The target is a DUF488 family protein.

Target sequence: MPIRMKRIYAPIEAEDGKRVLVDRLWPRGVSKLEAKIDEWPKILTPSNELRKWYHQDMVAHWDEFKVRYMKELAAHPTELNDLRQLAVREQITLLTAAKEEQHNHVVILKQCLEQK

Starting nanobody, numbered sequentially along its chain: EVQLQASGGGLVQAGGSLRLSCAASGRTESIYNMAWFRQAPGKEREFVTAINLNLGTPSYTDSVKGRFTISRDNAKNTVYLEMNSLKPEDTAVYYCATPRGLFSWPRPDAAAYSYWGQGTQVTVSS

The predicted pose of the binder on its target:
């Protein structure tokens, strides 16, 4: 099944399937009850250190951010595979508060999940 | 590579209270859920309660709802079980457990859990 990506602020849809939050911090202004998050695998999100560094200059830091985030994901192969197996069995939607649609960590995570 | 240590059991009179602790060590960043099971003499191990460590959502078996409260302290990698209004039927060895993997929520089936602590005895006298 194709892995979906969307902003957590977008309307909830039946096509979302399992709603998986992939931000390290809980998004501002979002009720836990109303967001209907099924899974929150914090271990597969960019570390706070990496996130803070990236946000200092997202344009300049994007290429290195991709390498460093992939390295962080490689440190958790079992957990990454658990999410990959969920995506094989069910429709999932990866959710983020990030505004940038093209250059965000969820694009990288989706690519890692779709390999192999 | 995850180790769990349960503690806080003891002997109390019916109506009394106890607080159990389950401290995790090792690869604690991999722990997604934590559960308590109990086993009375001559019976199978049964689900009591669980908590999702990231979302904070608890689940309880019907017989303990309103009397038991599960909580977490993620900074200490510790989960607590506050047991109030204890009954003789609550007498058991209490075990904490965690499943391997991200998606075992909530799970009344002991077979879903890969890491188990040593038990702590709770005895409730009439």
């Amino acid at each position: 099944m194709p892995i979906r990506m969307k902003r957590i602020y977008a309307p909830i849809e039946a096509e979302d399937g399992k709603r998986v939050l992939v931000d390290r911090l809980w998004p501002r202004g979002v009720s836990k009850l109303e967001a209907k998050i099924d899974e929150w695998p914090k271990i597969l999100t960019p570390s706070n250190e990496l996130r803070k560094w990236y946000h200092q200059d997202m344009v300049a830091h994007w290429d290195e951010f991709k390498v460093r985030y992939m390295k962080e994901l490689a440190a958790h192969p079992t957990e990454l595979n658990d999410l990959r197996q969920l995506a094989v069995r069910e429709q999932i939607t990866l959710l983020t508060a990030a505004k940038e649609e093209q250059h965000n960590h969820v694009v990288i995570l989706k690519q890692c999940l779709e390999q192999k | 590579e995850v180790q769990l240590q349960a503690s806080g059991g003891g002997l109390v009179q019916a109506g009394g209270s106890l607080r159990l602790s389950c401290a995790a060590s090792g690869r604690t960043e991999s722990i997604y859920n934590m559960a308590w099971f109990r086993q009375a003499p001559g019976k199978e191990r049964e689900f009591v309660t669980a908590i999702n460590l990231n979302l904070g959502t608890p689940s309880y078996t019907d017989s303990v709802k309103g009397r038991f409260t599960i909580s977490r302290d993620n900074a200490k990698n510790t989960v607590y079980l506050e047991m109030n209004s204890l009954k003789p039927e609550d007498t058991a060895v209490y075990y904490c457990a965690t499943p391997r993997g991200l998606f075992s929520w909530p799970r009344p089936d002991a077979a879903a859990y890969s890491y188990w602590g040593q038990g702590t005895q709770v005895t409730v006298s009439s």

All structures and outcomes here come from a predictive model rather than measurement, and real binding may differ.

## Serine at 55

The binder's Leu55, in CDR2, rests against target loop residues Ile37 and Trp40. Can a small polar residue take over, as in p.Leu55Ser?

Prediction: The mutation is predicted to diminish binding sharply, and the model finds no reliable placement for the binder. Serine probably leaves these hydrophobic side chains uncovered. The starting design remains the current lead.

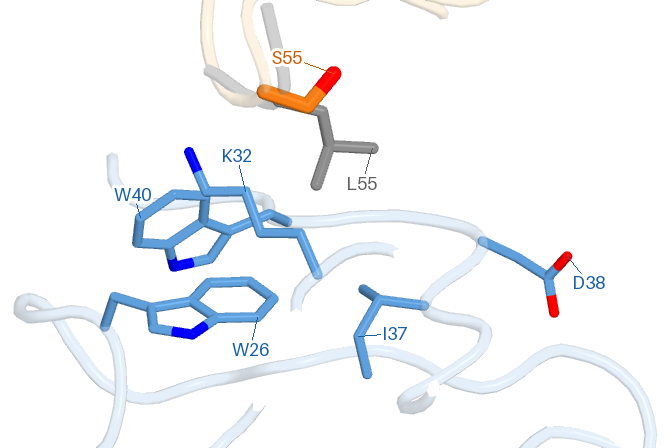
The p.Leu55Ser variant is laid onto the earlier pose near target Ile37 and Trp40, with the old side chain gray, the new one orange and target residues blue. Here and below, any dashes link polar atoms that lie close in one sampled model; some don't hold up in repeat predictions, and the text doesn't count them.

## Valine at 102

In CDR3, the binder's Leu102 touches the target's Pro41 and helix residues Glu79 and Asp82. What happens when p.Leu102Val shortens it?

Prediction: This design is predicted to bind worse, and its docking is uncertain. Valine may be too short to span loop and helix.

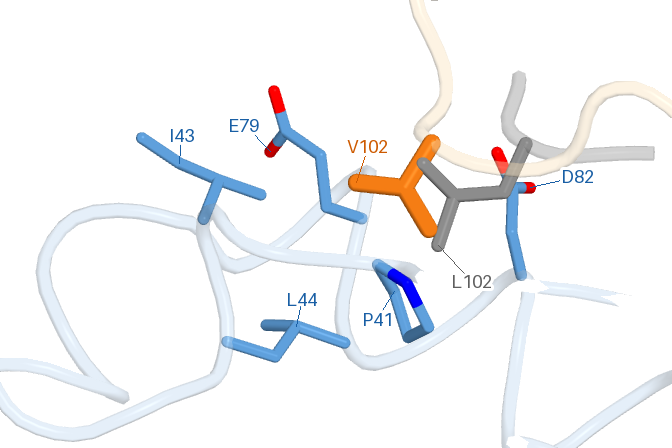
The p.Leu102Val site is shown with target Pro41, Glu79 and Asp82.

## Asparagine at 102

Two of Leu102's three target partners, Glu79 and Asp82, are acidic. Would the polar amide of p.Leu102Asn suit them?

Prediction: Binding is less likely, by the model, which settles on no dependable arrangement. Leucine presumably works through nonpolar contact with Pro41 and the acids' carbon stems, which an amide provides poorly.

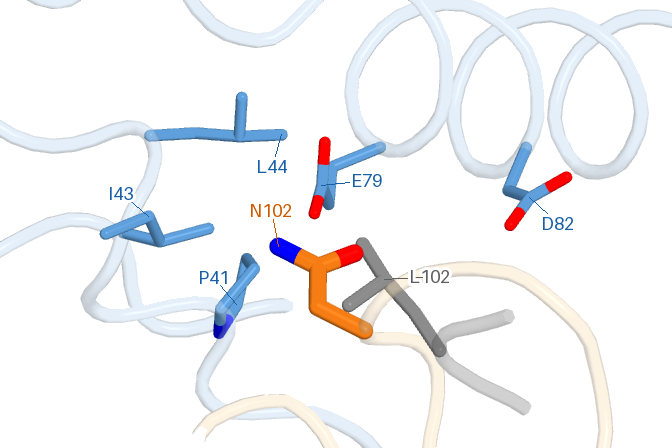
Target Pro41, Glu79 and Asp82 surround p.Leu102Asn.

## Phenylalanine at 32

The binder's Tyr32, in CDR1, lies against target Glu39 and Trp40, hydrogen bonding to Glu39 and the Trp40 backbone. Is the ring alone enough, with p.Tyr32Phe?

Prediction: Removing the hydroxyl is predicted to diminish binding, and the complex cannot be modelled with confidence. The position seems to need a side chain that can hydrogen bond.

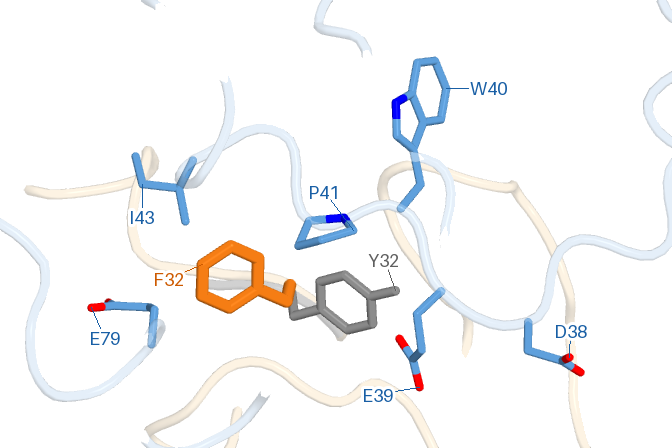
The p.Tyr32Phe site appears beside target Glu39 and Trp40.

## Isoleucine at 55

Back in CDR2, p.Leu55Ile alters the shape of the side chain meeting target Ile37 and Trp40. Are the two isomers interchangeable?

Prediction: Isoleucine is predicted to bind worse, with no trustworthy pose. Branching closer to the backbone may spoil the fit, so hydrophobicity alone appears insufficient.

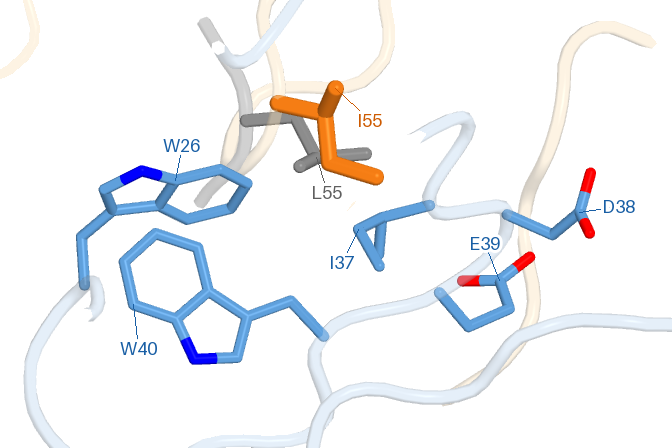
Target Ile37 and Trp40 are drawn around p.Leu55Ile.

## Histidine at 32

With p.Tyr32His, a smaller polar ring replaces the one that contacts and hydrogen bonds to target Glu39 and Trp40. How does it fare?

Prediction: The mutation is predicted to boost binding, and this design becomes the current lead. His32 changes partners, touching target Ile43 and Glu79 and hydrogen bonding to Glu79. Its ring nitrogens offer polarity that phenylalanine lacks, probably in a useful place for that acid.

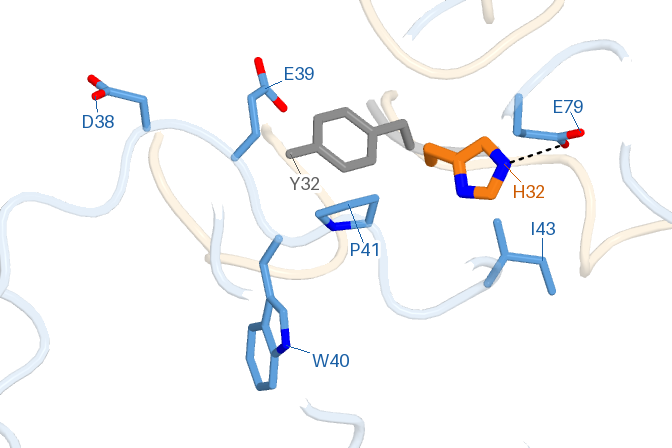
The p.Tyr32His site is shown with target Glu39, Trp40, Ile43 and Glu79.

## Aspartate at 52

The binder's Asn52, in CDR2, only grazes target Glu39. What does a negative charge do here, through p.Asn52Asp?

Prediction: The design is less likely to bind than the current lead, by the model. Asp52 holds no lasting contact, and the binder shifts. Its Arg100 gains a salt bridge to target Asp82, and its Leu102 reaches target Glu39 and Leu83. However, His32 loses target Glu79, and binder Asn54 loses its hydrogen bond to the target's Trp40 backbone. Repulsion from Glu39 may drive this exchange.

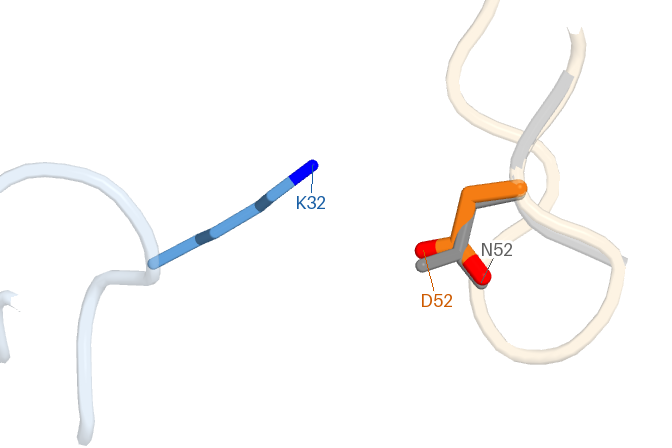
For p.Asn52Asp, the old binder is laid onto the new pose, with target Lys32 drawn.

## Leucine at 54

Asn54, in the binder's CDR2, sits against target Trp40 and Lys42 and hydrogen bonds to the Trp40 backbone. Can p.Asn54Leu trade that bond for hydrophobic contact?

Prediction: The design is predicted to bind much worse, with no convincing docking. Leucine's side chain cannot hydrogen bond, which likely removes an anchor.

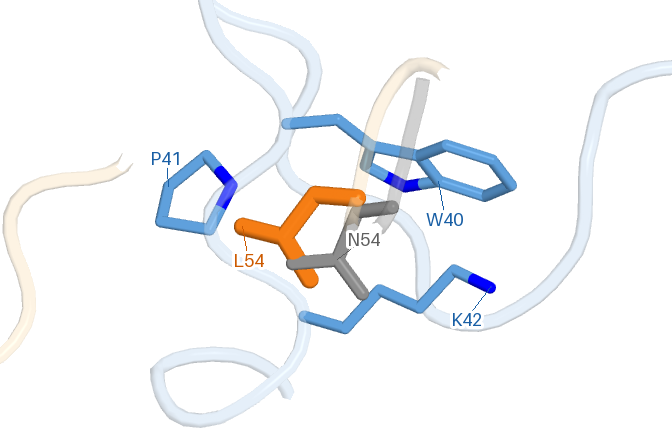
The p.Asn54Leu variant is laid onto the earlier pose by target Trp40, Pro41 and Lys42.

## Valine at 102, with His32

In the current lead, binder Leu102 still touches target Pro41, Glu79 and Asp82, and its backbone also hydrogen bonds to Asp82. How does p.Leu102Val behave in this setting?

Prediction: Here it is predicted to diminish binding greatly, again leaving the pose uncertain. Leucine's reach seems to matter with either ring at position 32.

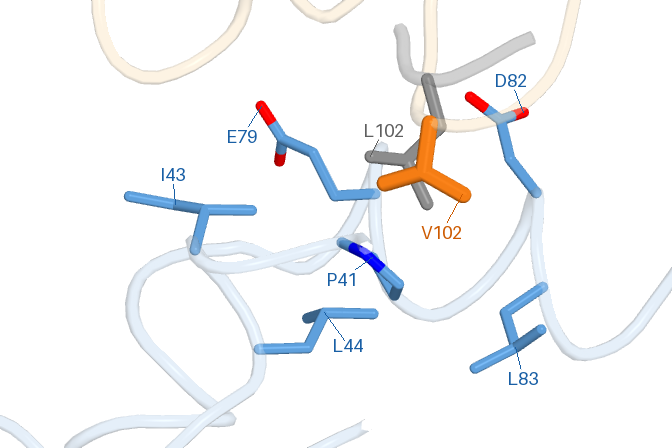
The p.Leu102Val site is seen among target Pro41, Glu79, Asp82 and Leu83.

## Threonine at 104

The binder's Ser104, in CDR3, has no stable target contact. Does the extra methyl group of p.Ser104Thr matter?

Prediction: Binding becomes more likely, by the model, making this the current lead. Thr104 hydrogen bonds to target Glu39, perhaps because branching holds its hydroxyl in a suitable orientation.

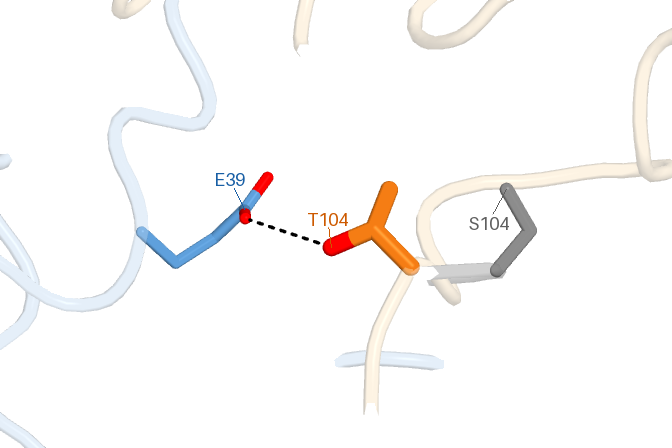
Target Glu39 is drawn beside p.Ser104Thr.

## Leucine at 103

Next door, the binder's Phe103 leans on Asp82 in the target's helix. Can p.Phe103Leu do the same without a ring?

Prediction: This design is predicted to bind far worse. Leu103 scarcely reaches Asp82, suggesting that the broad ring fills space leucine cannot.

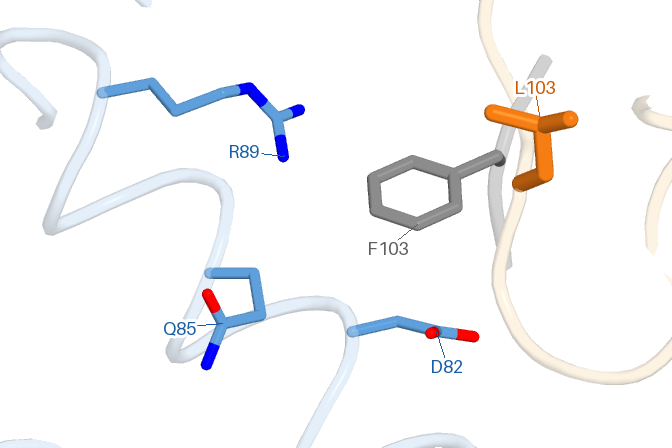
The p.Phe103Leu site is shown with target Asp82, Gln85 and Arg89.

## Serine at 33

Asn33, in the binder's CDR1, makes no consistent contact with the target. Is it free to change, as in p.Asn33Ser?

Prediction: The mutation is predicted to diminish binding severely. Ser33 also stays off the target, while binder Arg100 loses contact with target Thr78. Asn33 may support the binder's loops, but the contacts do not explain so large an effect.

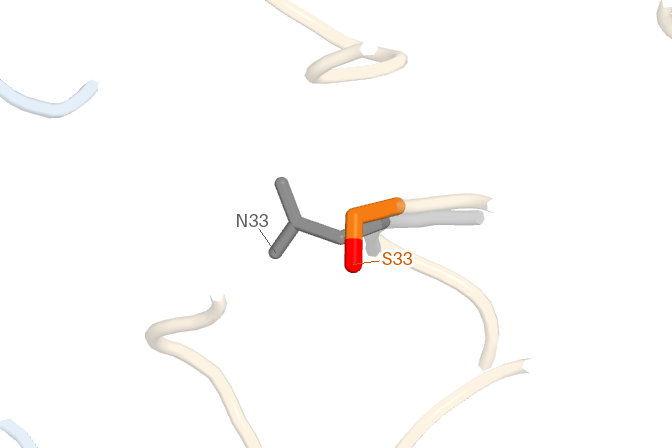
The p.Asn33Ser site has no target residue close enough to draw.

## Positions 105, 108 and 111

In the binder's CDR3, Trp105 touches target Lys18, while Pro108 and Ala111 have no regular target partners. What follows from p.Trp105Gly/p.Pro108Gly/p.Ala111Ser?

Prediction: Together they are predicted to boost binding, and all three enter the current lead. None of the new residues keeps a target contact, so contacts leave the gain unexplained. A more flexible loop might settle better, but no single mutation can be credited.

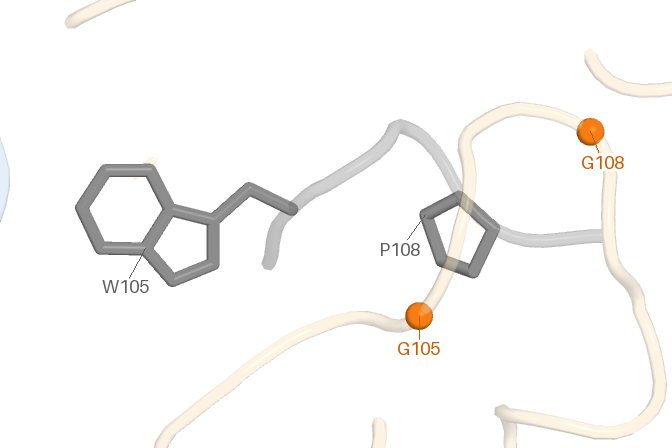
For p.Trp105Gly/p.Pro108Gly, the old binder is laid onto the new pose, with no target residue near enough to draw.

## Glutamate at 54

The binder's Asn54 still hydrogen bonds to the target's Trp40 backbone and touches Trp40 and Lys42. Would p.Asn54Glu benefit from that lysine's positive charge?

Prediction: By the model, glutamate makes binding less likely. It keeps contact with both residues but loses the hydrogen bond and gains no salt bridge. Like leucine, it lacks asparagine's side-chain donor, a plausible cause of both results.

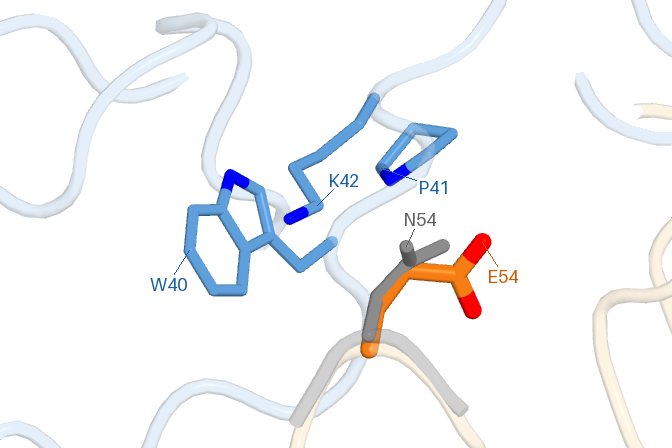
Target Trp40, Pro41 and Lys42 are drawn around p.Asn54Glu.

## Arginine at 103

Binder Phe103 now contacts target Glu39, Asp82 and Leu86. With two acids nearby, what does p.Phe103Arg do?

Prediction: The design is predicted to bind much worse. Arg103 forms no persistent target contact. As with leucine, the lost ring is the likely cost, and opposite charge does not make up for it.

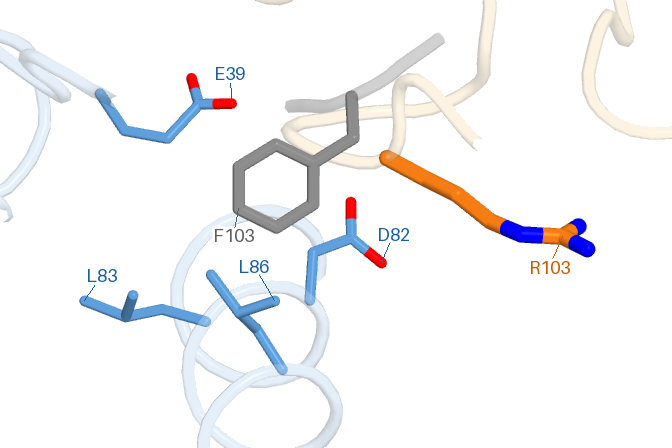
The p.Phe103Arg site appears with target Glu39, Asp82, Leu83 and Leu86.

## What the predictions favor

The best design carries p.Tyr32His/p.Ser104Thr/p.Trp105Gly/p.Pro108Gly/p.Ala111Ser. It is predicted to bind far better than the start, with a confidently modelled interface.

Final sequence: EVQLQASGGGLVQAGGSLRLSCAASGRTESIHNMAWFRQAPGKEREFVTAINLNLGTPSYTDSVKGRFTISRDNAKNTVYLEMNSLKPEDTAVYYCATPRGLFTGPRGDASAYSYWGQGTQVTVSS

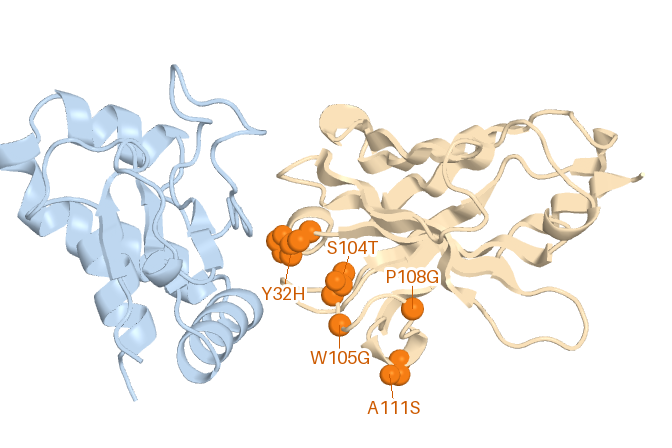
The final complex shows the target in pale blue, the binder in pale orange and side chains that differ from the start as orange spheres.

The predictions favor a binder that grips both the target's loop from Ile37 to Ile43 and its helix from Glu79 to Leu86. On the loop, they favor binder Leu55 against target Ile37, Glu39 and Trp40, and Asn54 hydrogen bonding to the Trp40 backbone. Between loop and helix, they favor His32 as a polar ring for target Glu79, Leu102 for its nonpolar reach to Pro41, Glu79 and Asp82, and aromatic Phe103 against Glu39, Asp82 and Leu86. Binder Thr104 and the combined mutations at 105, 108 and 111 are also favored, although Thr104's bond to target Glu39 is not evident in the final model.

The model disfavors shortening, reshaping or polarizing the binder's key hydrophobic side chains, removing hydrogen bonding at 32 or 54, and introducing aspartate at 52 or serine at 33. Above all, it suggests that a nearby target charge is not reason enough to give up a well-fitted ring or a backbone hydrogen bond.